Designing a minibinder against a Rieske domain

A binder for this site has to cover exposed nonpolar side chains while finding partners for the charges and backbone groups scattered among them, since burying a polar group without a partner costs energy. The target is a Rieske 2Fe-2S domain-containing protein from Armatimonadota, possibly just one domain of it, and the binder is an 89-residue helical miniprotein.

Target sequence: MPFSQTEIALKSVNLGSIQQIPPGEGREFAVDGELIAIFHSRNGKTYATQALCPHRQAPLADGLLGGATLQCPYHAWKFDLETGRKLGDDACELDTYAVNLTAAGEIILTL

Starting binder: SALEEAIALYQQALKEYRGSPIGAAKITMRLVGAKVLLYRVTGDEFVLENAKEDLEEFKKRNPGRKAEAREIERLVDNPFDPFDIFDLQ

This is the structural model for those sequences.
């Protein structure tokens, strides 16, 4: 192995079927004592972020989802879910996580 | 804003009541109305497009509720027509 990074303890967790999250919606999951928001976009992709908006702790899972853009539920802040960056300026950035679907449609979150 | 908070509460309520066709229709109507009002105030096309997605999801889940779908569609197709959000349904 060329690097010791292959020994970093990355953890994958199966959160169950994507069908528990209707298209266009997000849902909050508790994973290892952290709250994670999972988004089921109509663009065919799934995204994972921190659960709470850094501005005023608004629950991001209740925001407006369109494509890869998420609008915070309590304020007009919009985020690019691909990068976590706030649109319009660089005042803040969301923590994002790798998330994929299995062939059976199960959500695999990597922390 | 109070309008953005109302939208968030209606979205959460819809998640809880989507299995009740009457409840889902009532909540969807108010959710779309609130988004149309936010669109009027902000000019934010993202919000109006999001409201159109709510209509399409409602039609998909409730194919037999054509009268309610038509009322929701009027809101999204005529975003500057006057209405009172508390008179919806």
């Amino acid at each position: 192995m060329p690097f010791s990074q292959t020994e970093i303890a990355l953890k994958s967790v199966n959160l169950g079927s994507i069908q528990q999250i209707p298209p266009g919606e997000g849902r909050e999951f508790a994973v290892d004592g952290e709250l994670i928001a999972i988004f089921h976009s109509r663009n065919g992709k799934t995204y994972a972020t921190q659960a709470l908006c850094p501005h005023r702790q608004a629950p991001l899972a209740d925001g407006l989802l369109g494509g890869a853009t998420l609008q915070c539920p309590y304020h007009a802040w919009k985020f690019d879910l691909e990068t976590g960056r706030k649109l319009g300026d660089d005042a803040c950035e969301l923590d994002t996580y790798a998330v994929n679907l299995t062939a059976a449609g199960e959500i695999i979150l990597t922390l | 804003s109070a309008l953005e908070e109302a939208i968030a509460l209606y979205q959460q309520a819809l998640k809880e009541y989507r299995g009740s066709p009457i409840g889902a229709a009532k909540i969807t109507m108010r959710l779309v109305g609130a988004k149309v009002l936010l669109y009027r105030v902000t000019g934010d096309e993202f919000v109006l497009e999001n409201a159109k997605e709510d209509l399409e999801e409602f039609k998909k889940r409730n194919p037999g509720r054509k009268a309610e779908a038509r009322e929701i569609e009027r809101l999204v197709d005529n975003p500057f027509d006057p209405f009172d959000i508390f008179d919806l349904q």

All structures and binding effects here are predictions from modelled interfaces, and none is measured.

At the start, the binder's first helix runs past target Tyr74, Asp62 and Glu25. Its third helix covers target Leu64 and offers glutamates to target Arg42, while the loop before it reaches target Lys78. Each variant edits the binder and is compared with the working design, initially this starting sequence.

1. With isoleucine in place of Ala8 and tyrosine in place of Asp44, predicted binding is greatly reduced. Ala8, on the first helix, rests against target Tyr74, and Asp44, in a loop, forms a salt bridge with target Lys78. The variant cannot be placed reliably. A branched side chain may crowd the ring, and tyrosine cannot supply the lost charge, so either edit could be responsible.

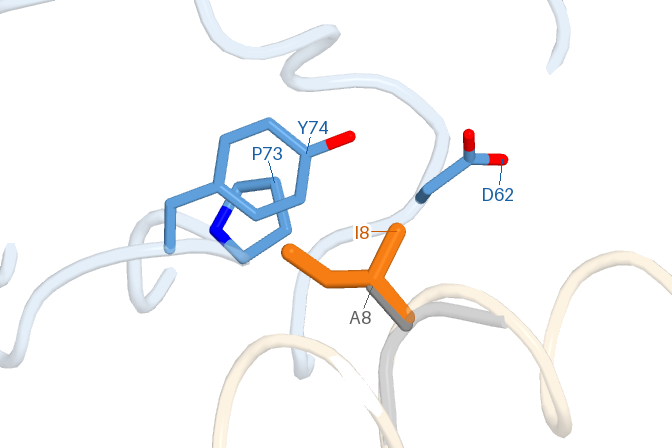
Isoleucine in place of Ala8, overlaid on the earlier pose near target Asp62, Pro73 and Tyr74, with the old side chain gray, the new one orange and target residues blue. In every panel, a dashed line is a polar contact in that particular model; only those that persist from model to model count as bonds in the text.

2. Tyrosine in place of Ile22, lysine in place of Arg65 and lysine in place of Ala67 come out far behind in the prediction. The first two sit in loops and the last on the fourth helix. None of the original residues steadily touches the target, so contacts do not explain why the binding arrangement becomes uncertain.

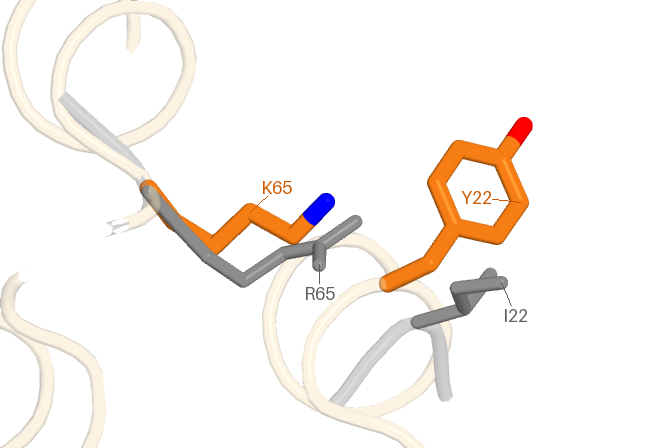
Tyrosine in place of Ile22 and lysine in place of Arg65, overlaid on the earlier pose.

3. Arginine in place of Gln11, with aspartate in place of Glu45, is strongly favored by the calculation. Gln11 hydrogen-bonds to the target backbone at Asp62 and Gly63, whereas arginine lies against target Tyr74 and hydrogen-bonds to it, a pairing that suits a flat, cationic group. The binder shifts: its Ile7 reaches target Tyr74, and its Tyr10 meets target Leu64 and the Asp62 backbone, while its Lys15 leaves target Glu25, Gly26 and Ala61. Position 45 has no steady contact, making arginine the likelier cause. Both edits enter the working design.

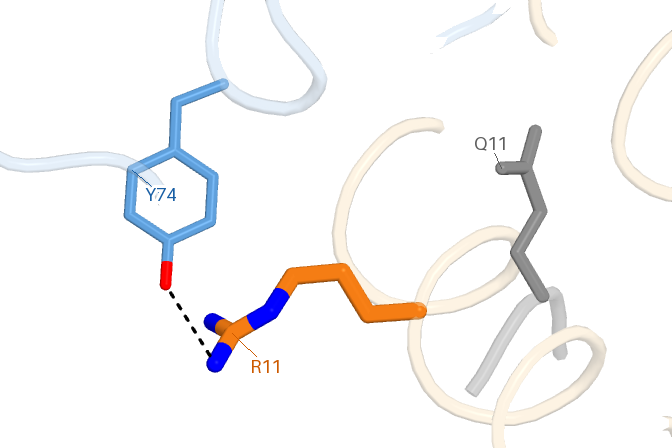
Arginine in place of Gln11 beside target Tyr74, with the old binder overlaid on the new pose.

4. Computed binding goes down sharply with threonine in place of Arg18, alanine in place of Asp44 and glutamine in place of Glu53. Arg18, on the first helix, now pairs with target Glu25 and Asp62 and hydrogen-bonds to the backbone of target Gly26 and Ala61. Asp44 and Glu53 pair with target Lys78 and Arg42, respectively. Neutralizing all these partners plausibly explains why no dependable pose emerges.

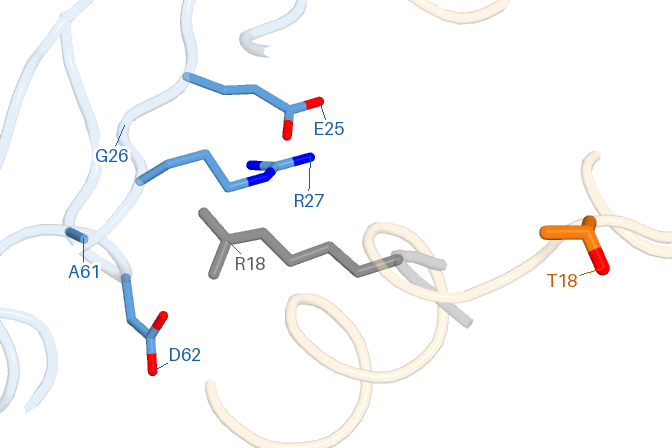
Threonine in place of Arg18, overlaid on the earlier pose near target Glu25, Gly26, Arg27, Ala61 and Asp62.

5. Valine in place of Arg11 and tryptophan in place of Glu57 are together predicted to be damaging. Valine touches target Asp62 instead of Tyr74. Tryptophan, on the third helix, lies against target Pro23 and Arg42 but gives up the salt bridge to the latter. The binder shifts, and its Ile7 and Tyr10 lose their contacts. New ones made by its Glu4, Glu5 and Lys15 apparently do not compensate.

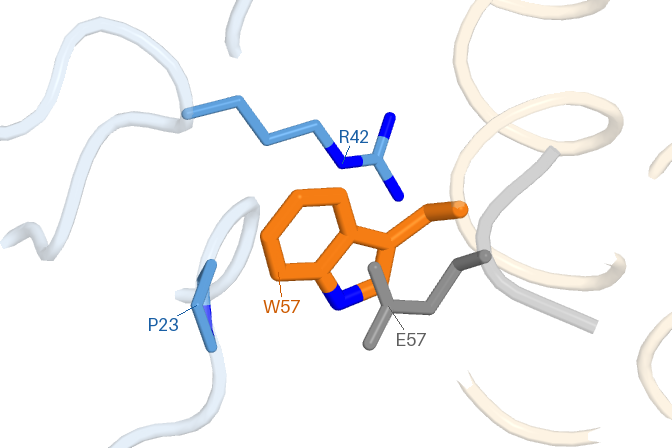
Tryptophan in place of Glu57, with target Pro23 and Arg42.

6. Predicted binding is improved by alanine in place of Ile27 and asparagine in place of Val47. Position 27, on the second helix, has no steady target contact either way. On the third helix, valine's contact with target Leu64 gives way to a hydrogen bond between asparagine and target Gln71. Amides can both donate and accept, so this match may explain the gain. Both edits are carried forward.

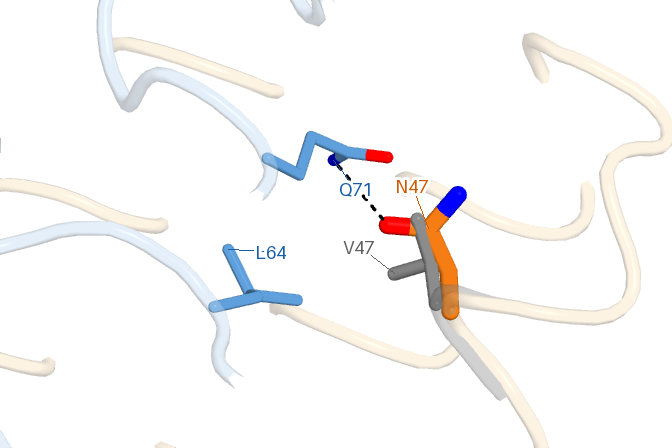
Asparagine in place of Val47, with target Leu64 and Gln71.

7. The variant with serine in place of Asn47 and leucine in place of Glu53 comes out behind in the prediction. Serine still hydrogen-bonds to target Gln71. Leucine, however, only grazes target Arg42 and Leu65 and cannot form the salt bridge to Arg42, which makes it the stronger suspect.

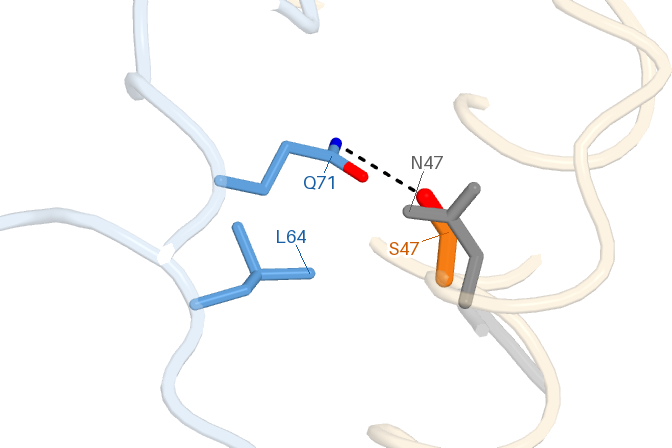
Serine in place of Asn47, with target Leu64 and Gln71.

8. Isoleucine in place of Leu14, phenylalanine in place of Arg18 and aspartate in place of Glu53 leave predicted binding about unchanged. Position 14 still touches target Asp62. Phenylalanine trades arginine's polar bonds for packing against target Arg27, Ala61 and Asp62, and removes a positive charge close to Arg27. Aspartate touches target Arg42 without a salt bridge. Meanwhile binder Tyr17 hydrogen-bonds to target Glu25, and binder Ile22 meets target Pro22. Gains and losses may cancel, and the edits are not kept.

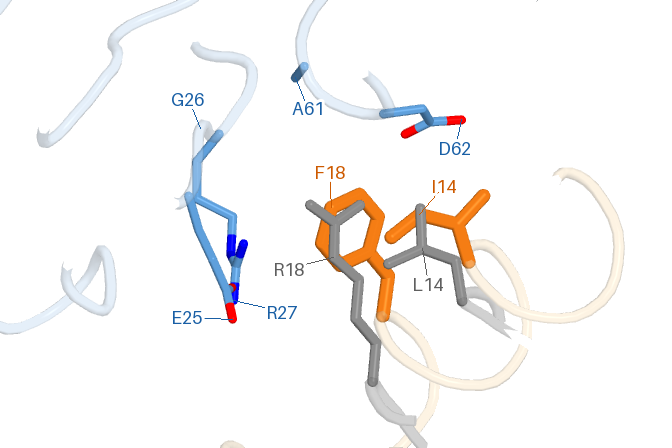
Phenylalanine in place of Arg18 and isoleucine in place of Leu14, with target Glu25, Gly26, Arg27, Ala61 and Asp62.

9. Arginine in place of Lys60 and phenylalanine in place of Ile85 are predicted to be tolerated, with no clear gain. Neither original residue steadily contacts the target, nor does the new loop phenylalanine. The arginine, on the third helix, comes near the like charge of target Arg42, apparently at little cost. The working design stays as it is.

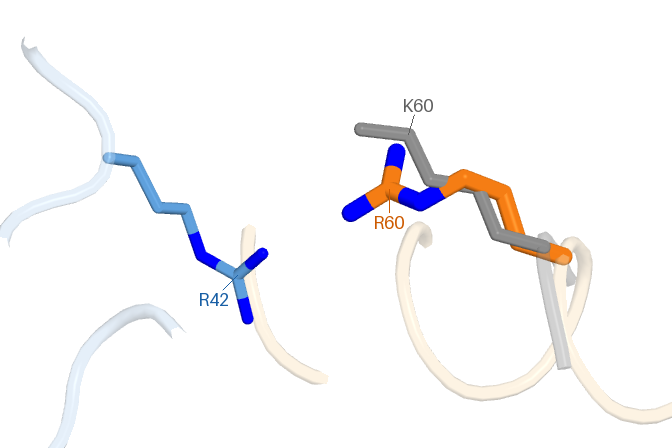
Arginine in place of Lys60, with target Arg42.

10. The calculation strongly disfavors lysine in place of Arg18, aspartate in place of Phe46 and lysine in place of Glu57. Phe46, on the third helix, covers target Leu64, Gly66, Thr69, Gln71 and Lys78, a surface that a small charged group would probably cover poorly. Lysine at 18 has less hydrogen-bonding capacity than arginine, and lysine at 57 could repel target Arg42. The pose is too uncertain to separate these effects.

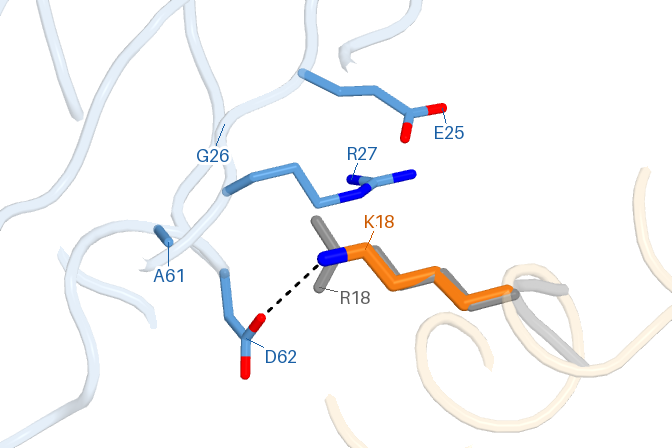
Lysine in place of Arg18, with target Glu25, Gly26, Arg27, Ala61 and Asp62.

11. With histidine in place of Tyr10, glutamate in place of Asp44 and lysine in place of Glu57, computed binding goes far down. No trustworthy complex is found. Histidine may be too short to touch target Leu64 and hydrogen-bond to the Asp62 backbone as tyrosine does. Position 44 keeps its charge, but the reversal at 57 again threatens the pairing with target Arg42.

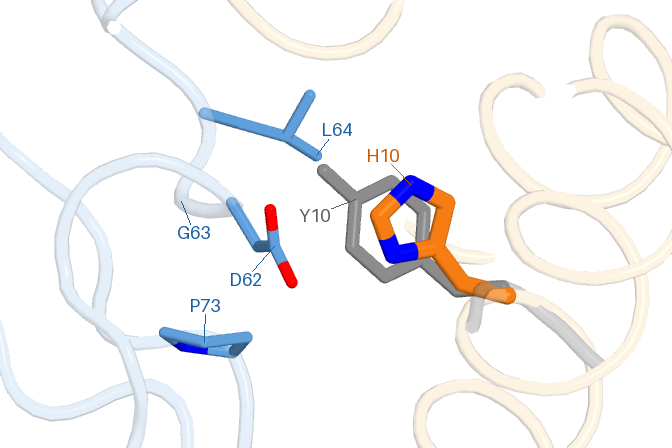
Histidine in place of Tyr10, with target Asp62, Gly63, Leu64 and Pro73.

12. Methionine in place of Arg11, methionine in place of Phe46 and glutamate in place of Asn50 are predicted to be very damaging. The methionines remove the cation beside target Tyr74 and the ring over target Leu64. Asn50, on the third helix, also touches that leucine and hydrogen-bonds to the target's Leu65 backbone, and glutamate lacks its donor group. With no reliable pose, each edit remains a suspect.

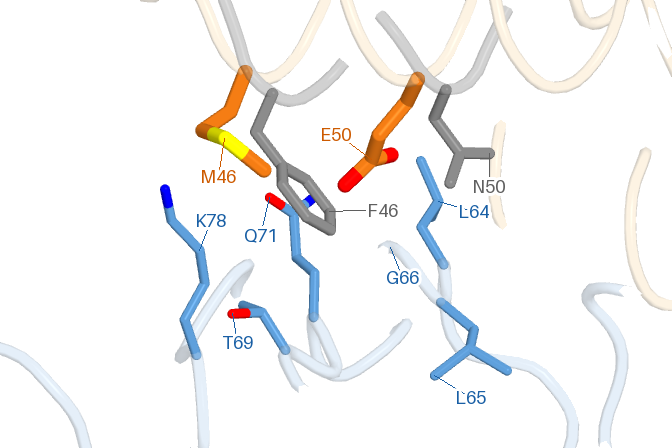
Methionine in place of Phe46 and glutamate in place of Asn50, overlaid on the earlier pose near target Leu64, Leu65, Thr69 and Lys78.

13. Methionine in place of Ile7, tyrosine in place of Ile22 and glycine in place of Lys26 come out ahead in the prediction. Isoleucine at 7 touches only target Tyr74, while the longer, flexible methionine also reaches Gln71, Pro73 and Ala76. Binder Leu3 meets target Ala76, binder Tyr10 adds a hydrogen bond to the target's Gly63 backbone, and binder Arg11 moves its hydrogen bond from target Tyr74 to the Pro73 backbone. Positions 22 and 26 make no steady contact, so methionine probably matters most. All three edits join the working design.

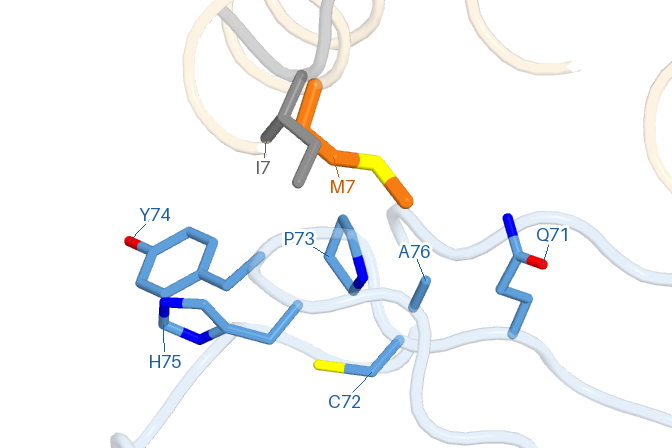
Methionine in place of Ile7, with target Gln71, Pro73, Tyr74 and Ala76.

14. Predicted binding is much reduced with glutamate in place of Met7 and phenylalanine in place of Asn47. Glutamate merely brushes target Pro73, Tyr74 and His75, and the contacts just gained by binder Leu3, Tyr10 and Arg11 disappear. Phenylalanine lies against target Leu64 and Gln71 but forfeits the hydrogen bond. Each side chain seems mismatched, one too polar and the other not polar enough.

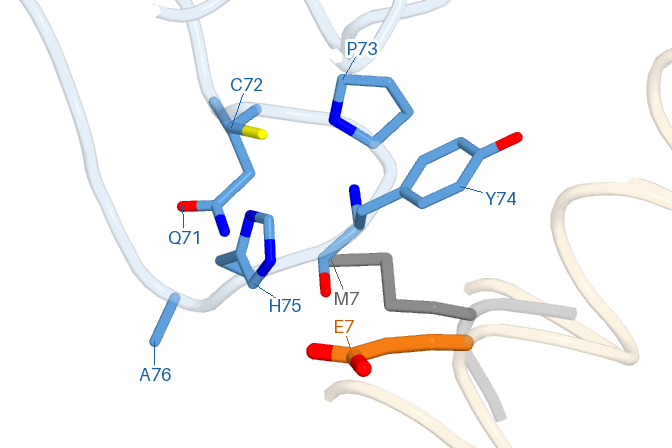
Glutamate in place of Met7, with target Gln71, Pro73, Tyr74, His75 and Ala76.

15. Computed binding holds about level with tryptophan in place of Phe46 and phenylalanine in place of Arg61. Tryptophan covers much the same surface, touching target Leu65 instead of Gly66, which suggests room for a larger ring. At 61, on the third helix, only a glancing contact with target Pro23 is lost. Neither edit is adopted.

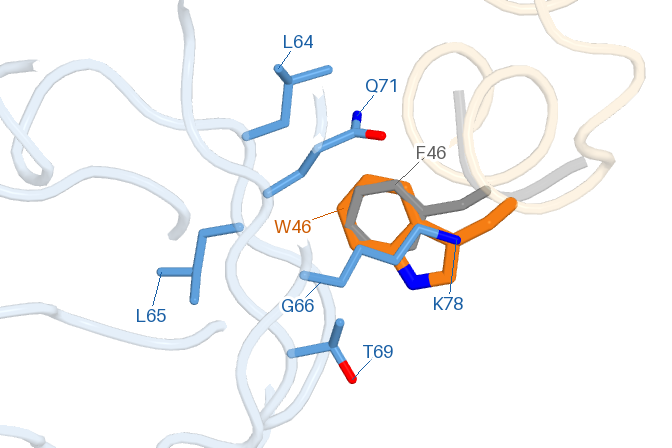
Tryptophan in place of Phe46, with target Leu64, Leu65, Gly66, Thr69, Gln71 and Lys78.

16. For isoleucine in place of Leu38 and tyrosine in place of Phe46, predicted binding is essentially unchanged. Tyrosine keeps the ring's contacts and adds hydrogen bonds to the target backbone at Leu64, Gly66 and Thr69, while binder Tyr10 reaches target Pro73. Position 38, on the second helix, nearly loses touch with target Leu64. That loss, or the cost of taking a hydroxyl out of water, may offset the new bonds. These edits are also left out.

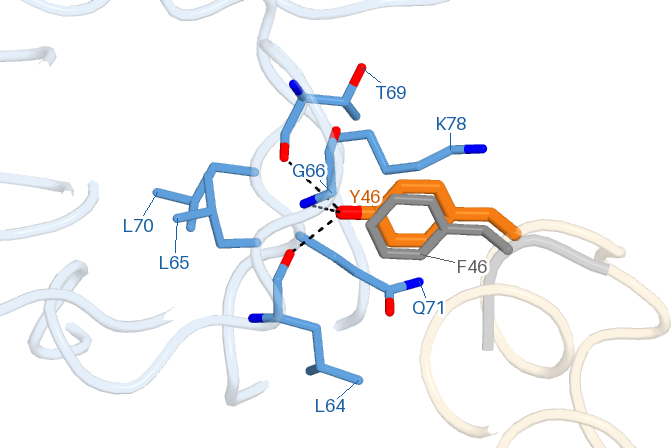
Tyrosine in place of Phe46, with target Leu64, Gly66, Thr69, Gln71 and Lys78.

17. Tryptophan in place of Tyr10, together with leucine in place of Arg61, is disfavored by the calculation. Tryptophan keeps target Leu64 and the Asp62 backbone and gains Pro73, but loses the hydrogen bond to Gly63. Binder Leu3 leaves target Ala76 and binder Met7 leaves target Gln71, as though the larger ring unsettles the first helix. Position 61 again loses only its faint contact with target Pro23.

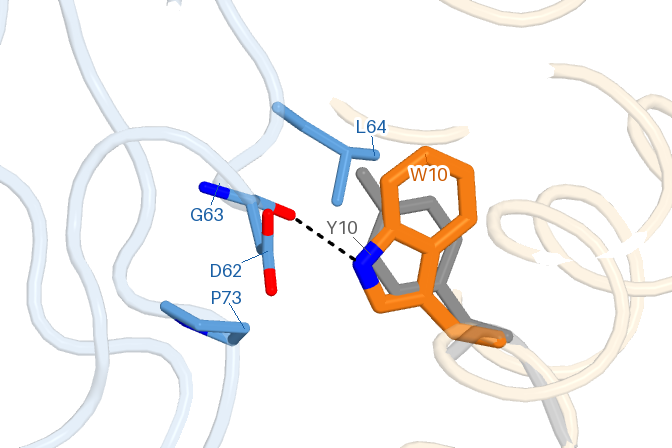
Tryptophan in place of Tyr10, with target Asp62, Gly63, Leu64 and Pro73.

18. Alanine in place of Tyr10 and lysine in place of Asn50 fall far behind in the prediction, and the pose becomes uncertain. Both original residues touch target Leu64 while hydrogen-bonding to nearby backbone. Alanine is probably too small for either job, and lysine would bring a charge beside a nonpolar surface.

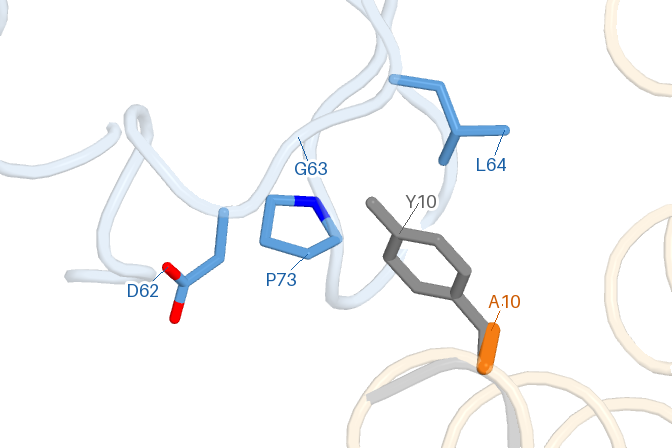
Alanine in place of Tyr10, overlaid on the earlier pose near target Asp62, Gly63, Leu64 and Pro73.

19. Computed binding drops steeply with threonine in place of Tyr10, asparagine in place of Arg18 and histidine in place of Phe46. The model finds no convincing placement. All three replacements are smaller, and they plausibly weaken both the cover over target Leu64 and the pairing with target Glu25 and Asp62.

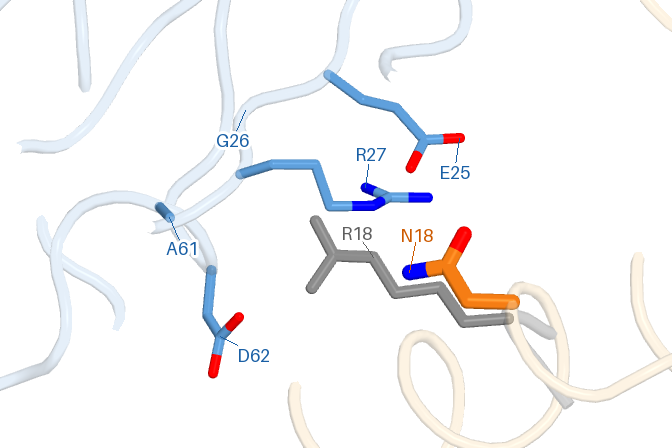
Asparagine in place of Arg18, overlaid on the earlier pose near target Glu25, Gly26, Arg27, Ala61 and Asp62.

The best design overall is variant 13, which carries Met7, Arg11, Tyr22, Gly26, Ala27, Asp45 and Asn47 as its changes from the start. Its predicted binding is greatly improved over the starting binder, and its interface is modelled with confidence.

Final binder: SALEEAMALYRQALKEYRGSPYGAAGATMRLVGAKVLLYRVTGDDFNLENAKEDLEEFKKRNPGRKAEAREIERLVDNPFDPFDIFDLQ

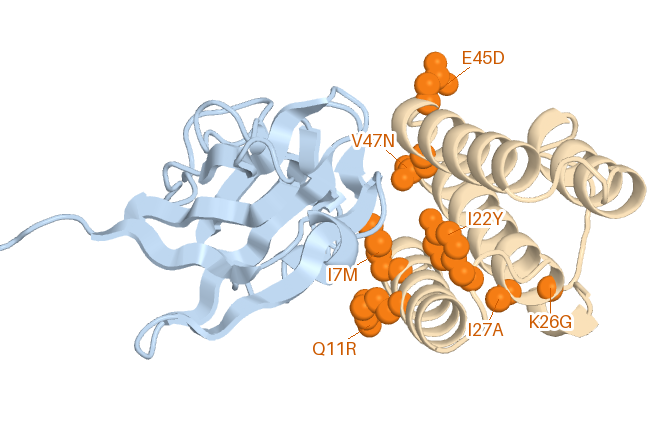
The whole final complex, with the target pale blue, the binder pale orange and side chains that differ from the start as orange spheres.

Because every variant combines edits, the preferences at single positions are inferences. On the binder's first helix, the predictions favor a flexible nonpolar side chain at 7 and arginine at 11 around target Pro73 and Tyr74, with tyrosine at 10 linking target Leu64 to the neighboring backbone. Arginine at 18 suits target Glu25 and Asp62, although phenylalanine is tolerated in a variant that gains other contacts.

On the third helix, they favor a large aromatic ring at 46 over target Leu64, whether phenylalanine, tyrosine or tryptophan. Small neutral hydrogen-bonding side chains suit 47 and 50, with asparagine reaching target Gln71 from the first and the Leu65 backbone from the second. Aspartate at 44 matches target Lys78, and glutamates at 53 and 57 match target Arg42.

The calculations argue against charges at 7, 46 or 50, against shrinking or enlarging Tyr10, and against stripping several salt bridges or reversing the charge at 57. They favor a binder that covers the target's nonpolar patches and keeps a suitable partner beside each polar group at their edges.